At the center of this site on the target sits a phenylalanine, a broad, flat, greasy ring at the end of a helix, and much of what follows concerns how a small protein can cover it. The target is a metallopeptidase family protein from Planctomycetota, and the binder is a 68-residue minibinder. None of what follows has been tested at the bench: the structures and the outcomes are all computed predictions.

Target sequence: MSEQWSARMRERFDKIVESVLAELPKSIHALLEESPLIVEDFPSDDFMRSLDMDPQNEDLCGLHSGSAITERSVSASGELPETIQIFRRGILDAAGGWDATTDEDGEPMGGESAVEREIRITILHEIGHHFGLSEEDLDRLGYG

Starting binder sequence: MKTDEELKQEIFEIIKEKFPFIKKSEKLQKFLRAEIDFLFFLQAPKATSEEKYDISDEITDLIIKKLQ

Folding the sequences together gives this model.
Amino acid sequence: MSEQWSARMRERFDKIVESVLAELPKSIHALLEESPLIVEDFPSDDFMRSLDMDPQNEDLCGLHSGSAITERSVSASGELPETIQIFRRGILDAAGGWDATTDEDGEPMGGESAVEREIRITILHEIGHHFGLSEEDLDRLGYG
Amino acid sequence: MKTDEELKQEIFEIIKEKFPFIKKSEKLQKFLRAEIDFLFFLQAPKATSEEKYDISDEITDLIIKKLQ
Repeated sequence: MSEQWSARMRERFDKIVESVLAELPKSIHALLEESPLIVEDFPSDDFMRSLDMDPQNEDLCGLHSGSAITERSVSASGELPETIQIFRRGILDAAGGWDATTDEDGEPMGGESAVEREIRITILHEIGHHFGLSEEDLDRLGYG
Repeated sequence: MKTDEELKQEIFEIIKEKFPFIKKSEKLQKFLRAEIDFLFFLQAPKATSEEKYDISDEITDLIIKKLQ
């Protein structure tokens, strides 16, 4: 199913991504030169199917591909380059969209601050995987 | 009282001395410095100076556990 995104909507999202990245320590920027952060609207249908996911009914916020650095990974060069991806649609859906509103329980959802928080959490979560942090580690640190 | 950079350097030295393959690799040392910077960035901004000593110990233990 095609997604109707204007260039202005992508630019709004991407400026927030740039702001989040600007907050990171300089050593992380150097790391991202070798393992760049890629922003896409959503994953390809083929990729979703390779993960046994339904591209019409499911979404991803982010993805880390590759091996974390360990004692043994030093000798495993020749693997595909590590990548970190985030997906605009999945993040916006998780945040509740650009317009601040309330859910069925009366709890706040959506708005620019919610989108900023979700972008930040997603980016830091995926960078954590690059450093080999487990899902449990990231949950404990508040980036689950 | 130690600065953030002094605490990070202490973590770095502990890990480097414990794991010879890191000590021998400039690339892995740069990666380790980035990892320490990242973990401090996640945890330290709202911490008191005293809490940063605990955070430093936790970061050290987490990285050692991952590398074993």

The phenylalanine is Phe131 of the target. Around it lie other greasy residues, including Ile28, Leu31, Ile69, Leu124 and Ile127, while Ser27, Gly132 and Asp137 offer polar partners. The starting binder met this surface mostly with its third helix. There, Phe38 reached Ile28, Leu124, Ile127, Gly128 and Phe131; Phe41 covered Glu23, Leu24, Pro25 and Leu124; and Leu42 touched Leu124 and Tyr143. Helix 4 added Leu62, against Leu133, and Lys66, near Phe131 and Gly132. Each candidate below changed the running best and was judged against it.

The first candidate carried Glu35→Ile, on helix 3 of the binder, and is computed to be unfavorable. Glu35 had rested against the target's Phe131, and Ile35 did the same. The binder's Lys66 gained a salt bridge with Asp137 but lost its contact with Gly132. A greasy side chain beside a greasy ring sounds sensible, so the contacts don't explain the result. The starting design remained the running best.

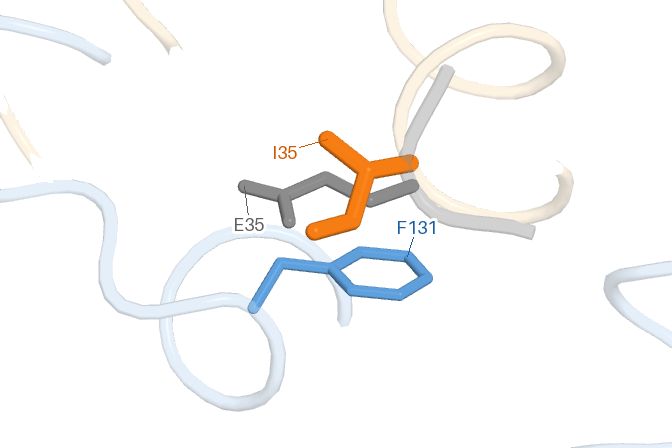
Glu35→Ile on the binder, with the old side chain in gray, the new one in orange and the target's Phe131 in blue. Only one of the repeated predictions is pictured each time, with dashes for its possible hydrogen bonds; the text goes by what most predictions agree on, which may be fewer bonds.

The second candidate tested Ala34→Gln, one position earlier on the same helix. The mutation is computed to be favorable. Ala34 had only touched Ser27 and Phe131 of the target. Gln34 kept both contacts and added a hydrogen bond from its side chain to the backbone of Ser27. That bond probably helped, since alanine has no polar group to offer. Gln34 was carried forward in the new running best.

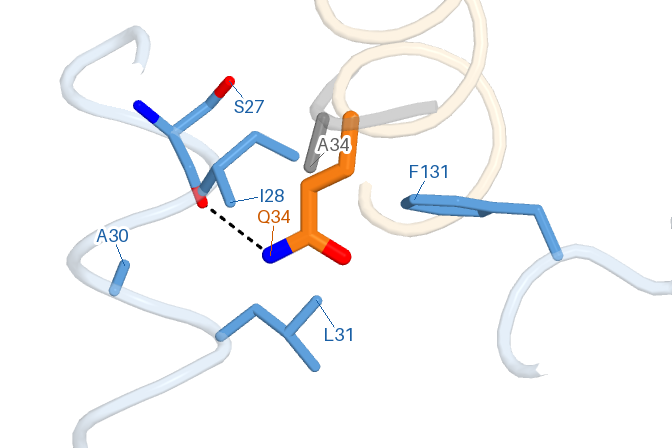
Ala34→Gln on the binder, with Ser27, Ile28, Ala30, Leu31 and Phe131 of the target.

Next came Lys27→Arg, near the start of helix 3, and it is computed to be neutral. Lys27 had no lasting contact with the target, and Arg27 made only faint ones with Ile69 and Val74. Both side chains are positively charged, so little had changed chemically. The running best stood.

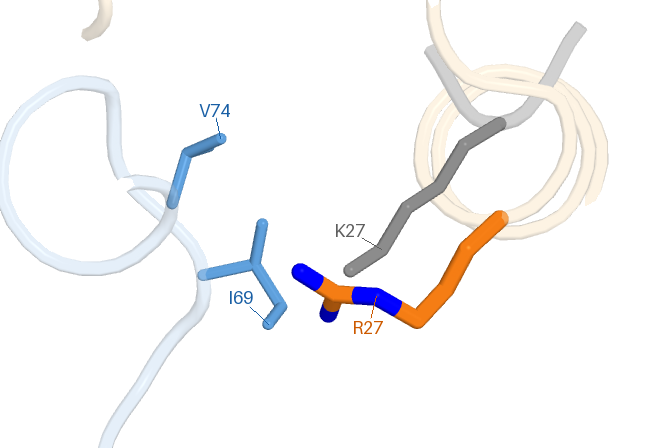
Lys27→Arg on the binder, with the target's Ile69 and Val74.

With Leu42→Glu, the mutation fell in the middle of the helix 3 contact surface, and it is computed to be strongly unfavorable. Leu42 had nestled against Leu124 and Tyr143 of the target. With Glu42, the model no longer placed the binder reliably, so there are no new contacts to read. The likely reason is that a negative charge is a poor substitute for a greasy side chain against Leu124. The mutation was dropped.

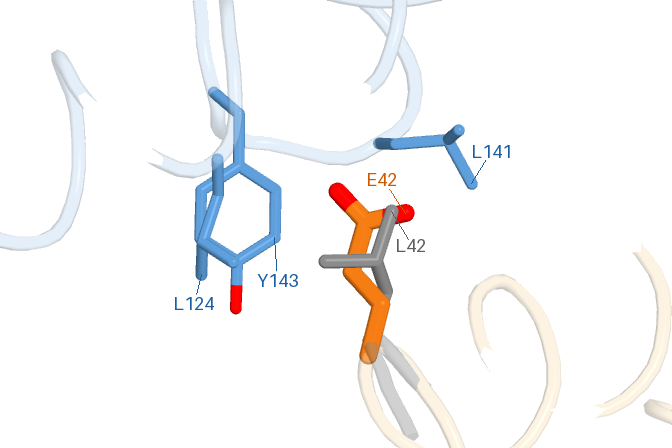
Leu42→Glu, with the variant laid onto the earlier design's pose, beside Leu124, Leu141 and Tyr143 of the target.

Ile15→Val moved attention to helix 1, and it is computed to be neutral. Neither side chain had a lasting contact with the target. The exchange swaps one greasy residue for a slightly smaller one, away from the interface, so a small effect is unsurprising. The running best was unchanged.

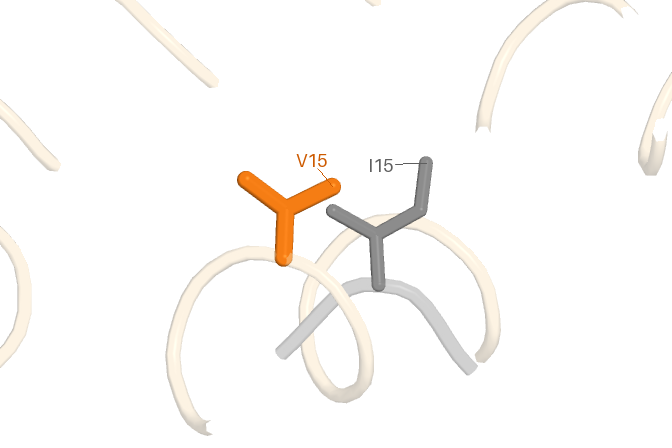
Ile15→Val on the binder, with no target residue close enough to be drawn.

Position 35 returned with Glu35→Tyr, now alongside Gln34. This candidate is computed to be neutral. Tyr35 stayed against the target's Phe131 and formed a side-chain hydrogen bond to that residue's backbone. Lys66 also gained its salt bridge with Asp137. Meanwhile, Phe31 lost His130, and both Leu39 and Leu62 lost Leu133. The gains and losses may have offset each other. Glu35 stayed in the running best.

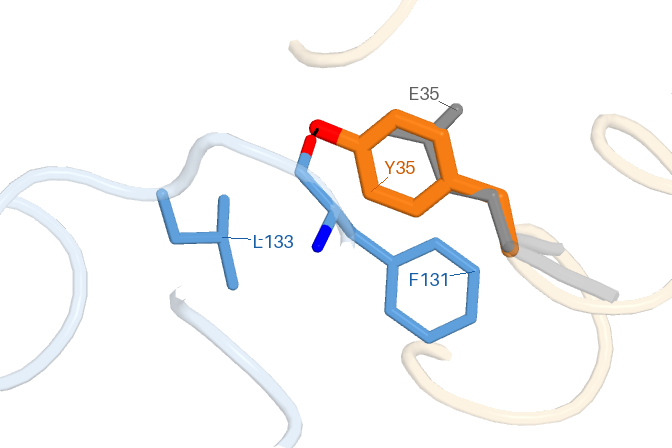
Glu35→Tyr on the binder, with the target's Phe131 and Leu133.

Lys30→Phe, also on helix 3, is computed to be neutral. Lys30 had formed a salt bridge with the target's Glu34, which Phe30 cannot do; the new ring came only loosely near Ala30 of the target. Losing an opposite-charge pair might be expected to cost something, but here the prediction showed no clear penalty. Lys30 was retained.

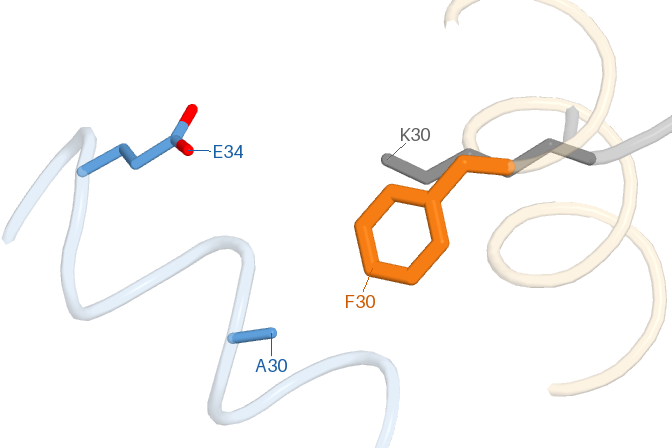
Lys30→Phe on the binder, with the target's Ala30 and Glu34.

Position 34 was then changed again, by Gln34→Phe, and this is computed to be unfavorable. Phe34 touched more of the target than Gln34 had, reaching Ala30 and Leu31 as well as Ser27 and Phe131. What it gave up was the hydrogen bond to the backbone of Ser27, which a phenylalanine side chain cannot make. That loss may have outweighed the added greasy contact. Gln34 stayed.

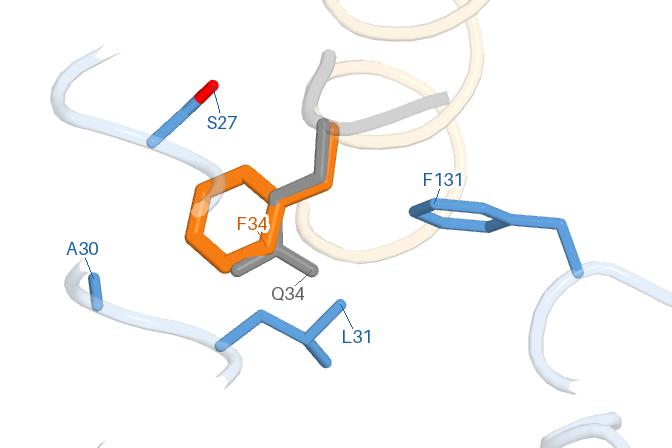
Gln34→Phe on the binder, with Ser27, Ala30, Leu31 and Phe131 of the target.

Phe38→Ser altered the binder residue with the widest reach across the site. It is computed to be strongly unfavorable. Phe38 had been in contact with Ile28, Leu124, Ile127, Gly128 and Phe131 of the target. With Ser38, the predicted placement of the binder became unreliable. Serine is small and polar, so it probably could not fill the space the ring had occupied. Phe38 was kept.

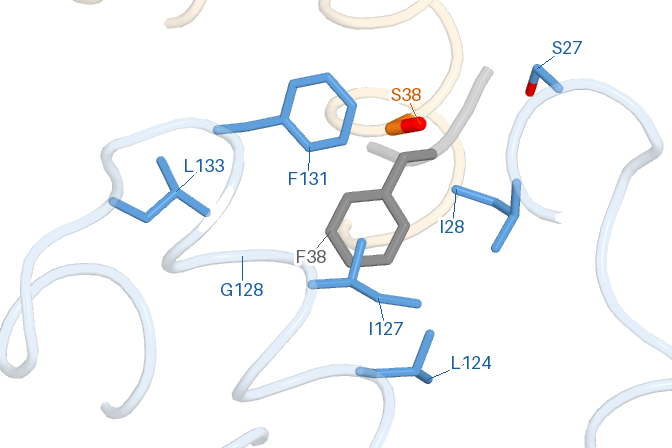
Phe38→Ser on the binder, with Ser27, Ile28, Leu124, Ile127, Gly128, Phe131 and Leu133 of the target.

Glu35→Met gave position 35 a long, uncharged side chain, and the candidate is computed to be favorable. Met35 still lay against the target's Phe131, as Glu35 had. The changes were at Lys66, which now contacted Leu133, formed a salt bridge with Asp137, and hydrogen-bonded to the backbone of Gly132 instead of that of Phe131. Removing the negative charge of Glu35 may have left Lys66 freer to pair with Asp137, though the same salt bridge appeared in the Ile35 and Tyr35 candidates, so it cannot be the whole story. Met35 joined Gln34 in the running best.

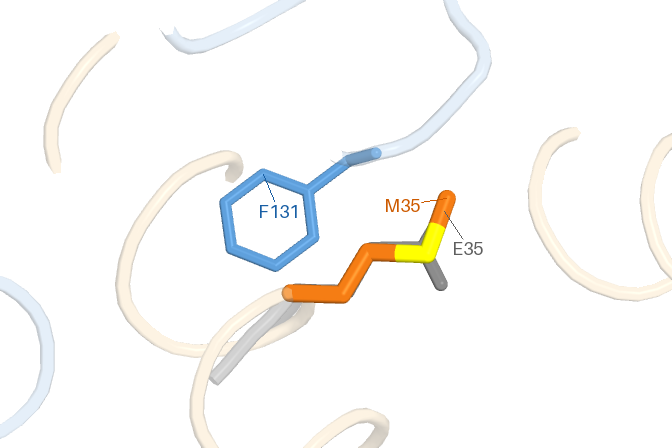
Glu35→Met on the binder, with the target's Phe131.

The candidate with Glu17→Lys, on helix 1, is computed to be neutral. It reversed the charge of the side chain, but neither Glu17 nor Lys17 had a lasting contact with the target. At this distance from the interface, even a charge reversal appears to matter little. The running best did not change.

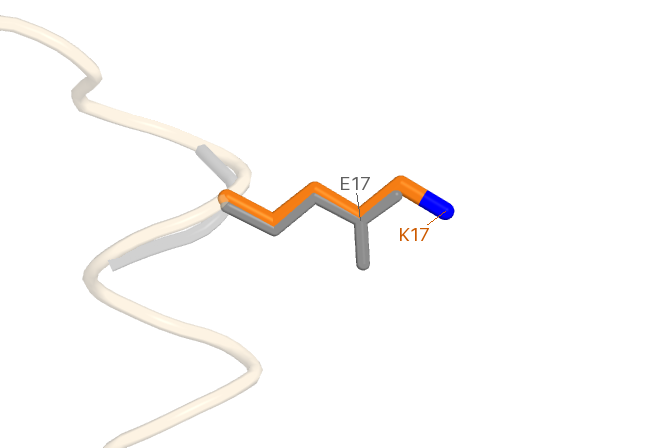
Glu17→Lys on the binder, with no target residue close enough to be drawn.

Lys27→Phe brought a larger chemical change to a position seen earlier, and it too is computed to be neutral. Phe27 made no lasting contact with the target, just as Lys27 had made none. An aromatic ring can help only if it finds a surface to cover, and in this model it found none. Lys27 remained.

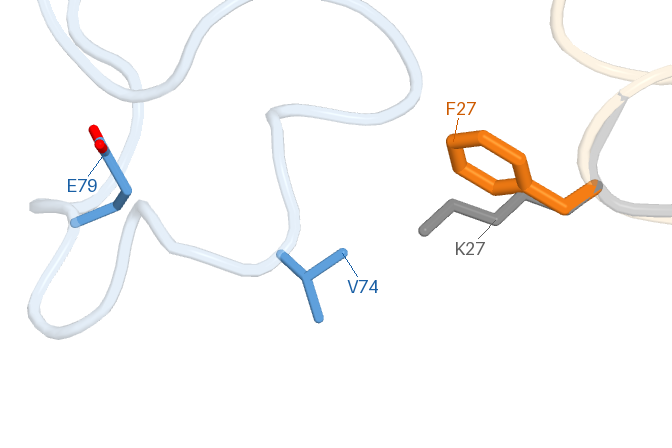
Lys27→Phe on the binder, with the target's Val74 and Glu79.

Phe38→Gly removed the side chain at position 38 altogether, and it is computed to be strongly unfavorable. As with Ser38, the model lost a dependable placement for the binder. Glycine leaves nothing to cover Leu124, Ile127 and Phe131, and it also tends to loosen a helix; either effect could contribute. Phe38 stayed in the running best.

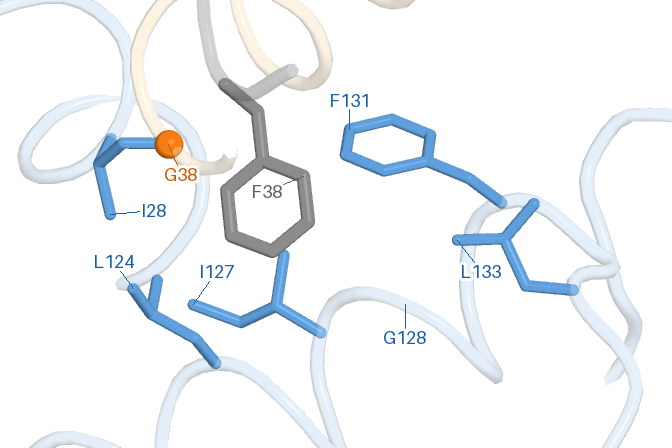
Phe38→Gly on the binder, with Ile28, Leu124, Ile127, Gly128, Phe131 and Leu133 of the target.

Met35→Gln is computed to be neutral relative to the Met35 design. Gln35 kept its place against the target's Phe131 and added a side-chain hydrogen bond to that residue's backbone, while Lys66 lost its contact with Leu133. Here a polar, uncharged side chain seems to serve about as well as methionine. Met35 was kept.

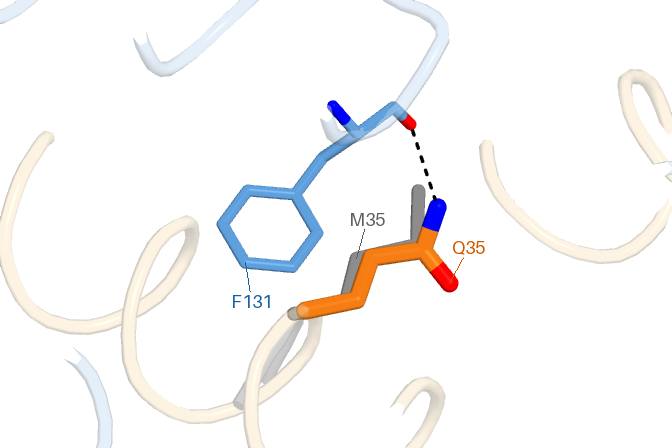
Met35→Gln on the binder, with the target's Phe131.

Leu42→Gly, at a position already tried with glutamate, is computed to be strongly unfavorable. Once more the binder had no trustworthy placement. Glycine carries no charge, so charge alone cannot account for both failures at this position; what they share is the loss of leucine's greasy bulk against Leu124 and Tyr143. Leu42 remained.

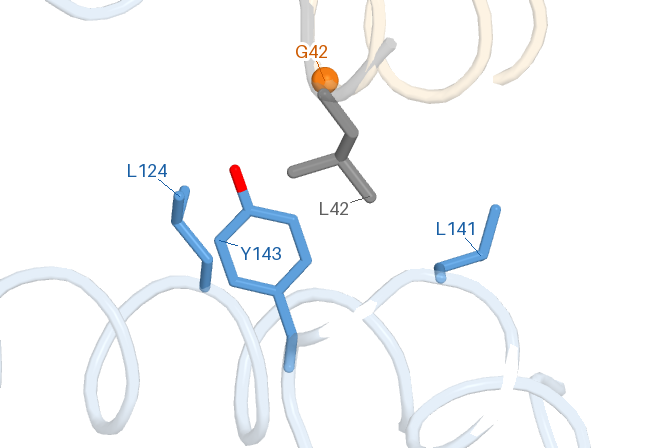
Leu42→Gly, with the variant laid onto the earlier design's pose, beside Leu124, Leu141 and Tyr143 of the target.

Gln34→Trp placed the largest natural side chain at position 34 and is computed to be unfavorable. Trp34 reached Ser27, Ala30, Leu31, Glu34 and Phe131 of the target, yet the hydrogen bond to the backbone of Ser27 was gone, as it was with Phe34. Leu39 also lost Leu133, and Lys66 lost its bond to the backbone of Gly132. More contact again failed to make up for what was lost. Gln34 stayed.

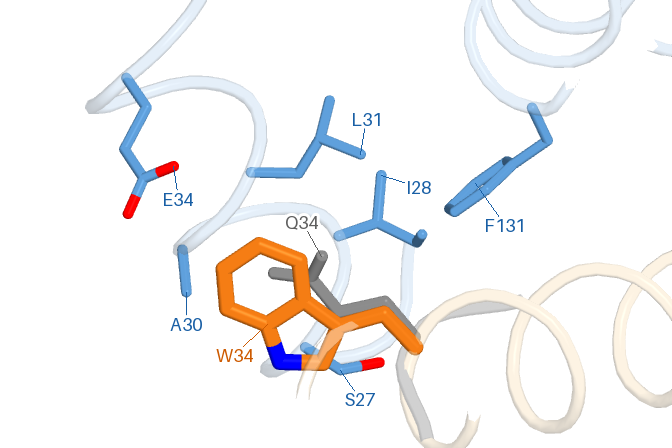
Gln34→Trp on the binder, with Ser27, Ile28, Ala30, Leu31, Glu34 and Phe131 of the target.

Leu39→Lys is computed to be strongly unfavorable. Leu39 had rested against the target's Leu133, whereas Lys39 came only weakly near Phe131 and Leu133. Lys66 lost both its contact with Leu133 and its salt bridge with Asp137. A second positive charge near Lys66 may have disturbed that pairing, and lysine is a poor match for a greasy neighbor. Leu39 was retained.

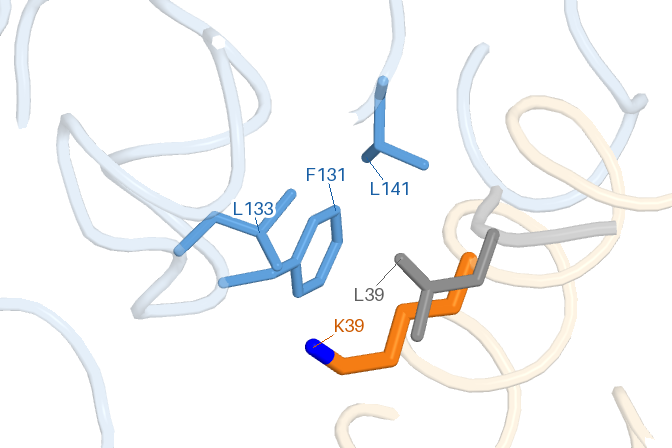
Leu39→Lys on the binder, with Phe131, Leu133 and Leu141 of the target.

Leu67→Ala, near the end of helix 4, is computed to be neutral. Leu67 had only a slight contact with the target's Thr70, and Ala67 had none that lasted. Leu39 lost its contact with Leu133 as well, without a visible penalty. The running best held.

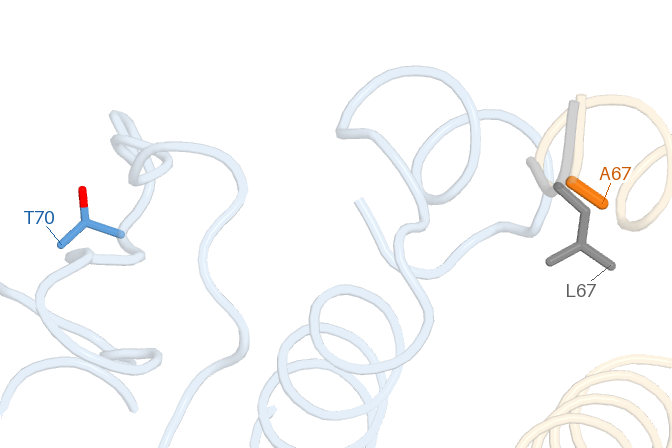
Leu67→Ala on the binder, with the target's Thr70.

The overall best is therefore the starting design with Ala34→Gln + Glu35→Met, and it is computed to be favorable relative to the start.

Final binder sequence: MKTDEELKQEIFEIIKEKFPFIKKSEKLQKFLRQMIDFLFFLQAPKATSEEKYDISDEITDLIIKKLQ

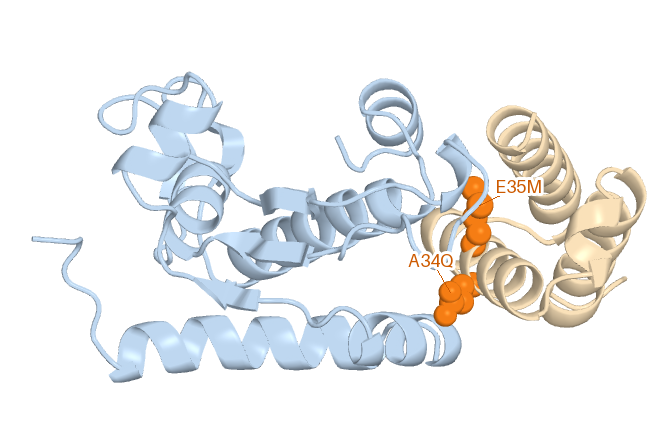
The whole final complex, with the target in pale blue, the binder in pale orange and the side chains that differ from the start as orange spheres.

What does this target want from a binder? The predictions favor a helix that lays greasy side chains across Leu124, Ile127 and Phe131. Position 38 carries much of this: phenylalanine suited it, and serine and glycine did not. Position 42 needs leucine or something similarly greasy, since a charge and an empty space both failed there. Position 39 favors leucine over lysine, although its contact with Leu133 came and went in candidates that fared no worse.

Position 34 rewards a side chain that can hydrogen-bond to the backbone of Ser27; large aromatic rings touched more and did worse. At position 35, methionine and glutamine were predicted to be about equal, tyrosine was no better than glutamate, and isoleucine was worse in the original Ala34 design. The reason for that ranking remains open.

Phe41, Asp37 and Lys66 also make contacts in the final model, with Asp37 bonding to Ser27 and Lys66 pairing with Asp137, but none of the three was itself mutated, so their importance is only inferred. Changes at positions 15, 17, 27, 30 and 67 made little predicted difference. The predictions favor protecting the greasy core first, then adding polar groups where the target's backbone can meet them, and not judging a mutation by how much surface it touches.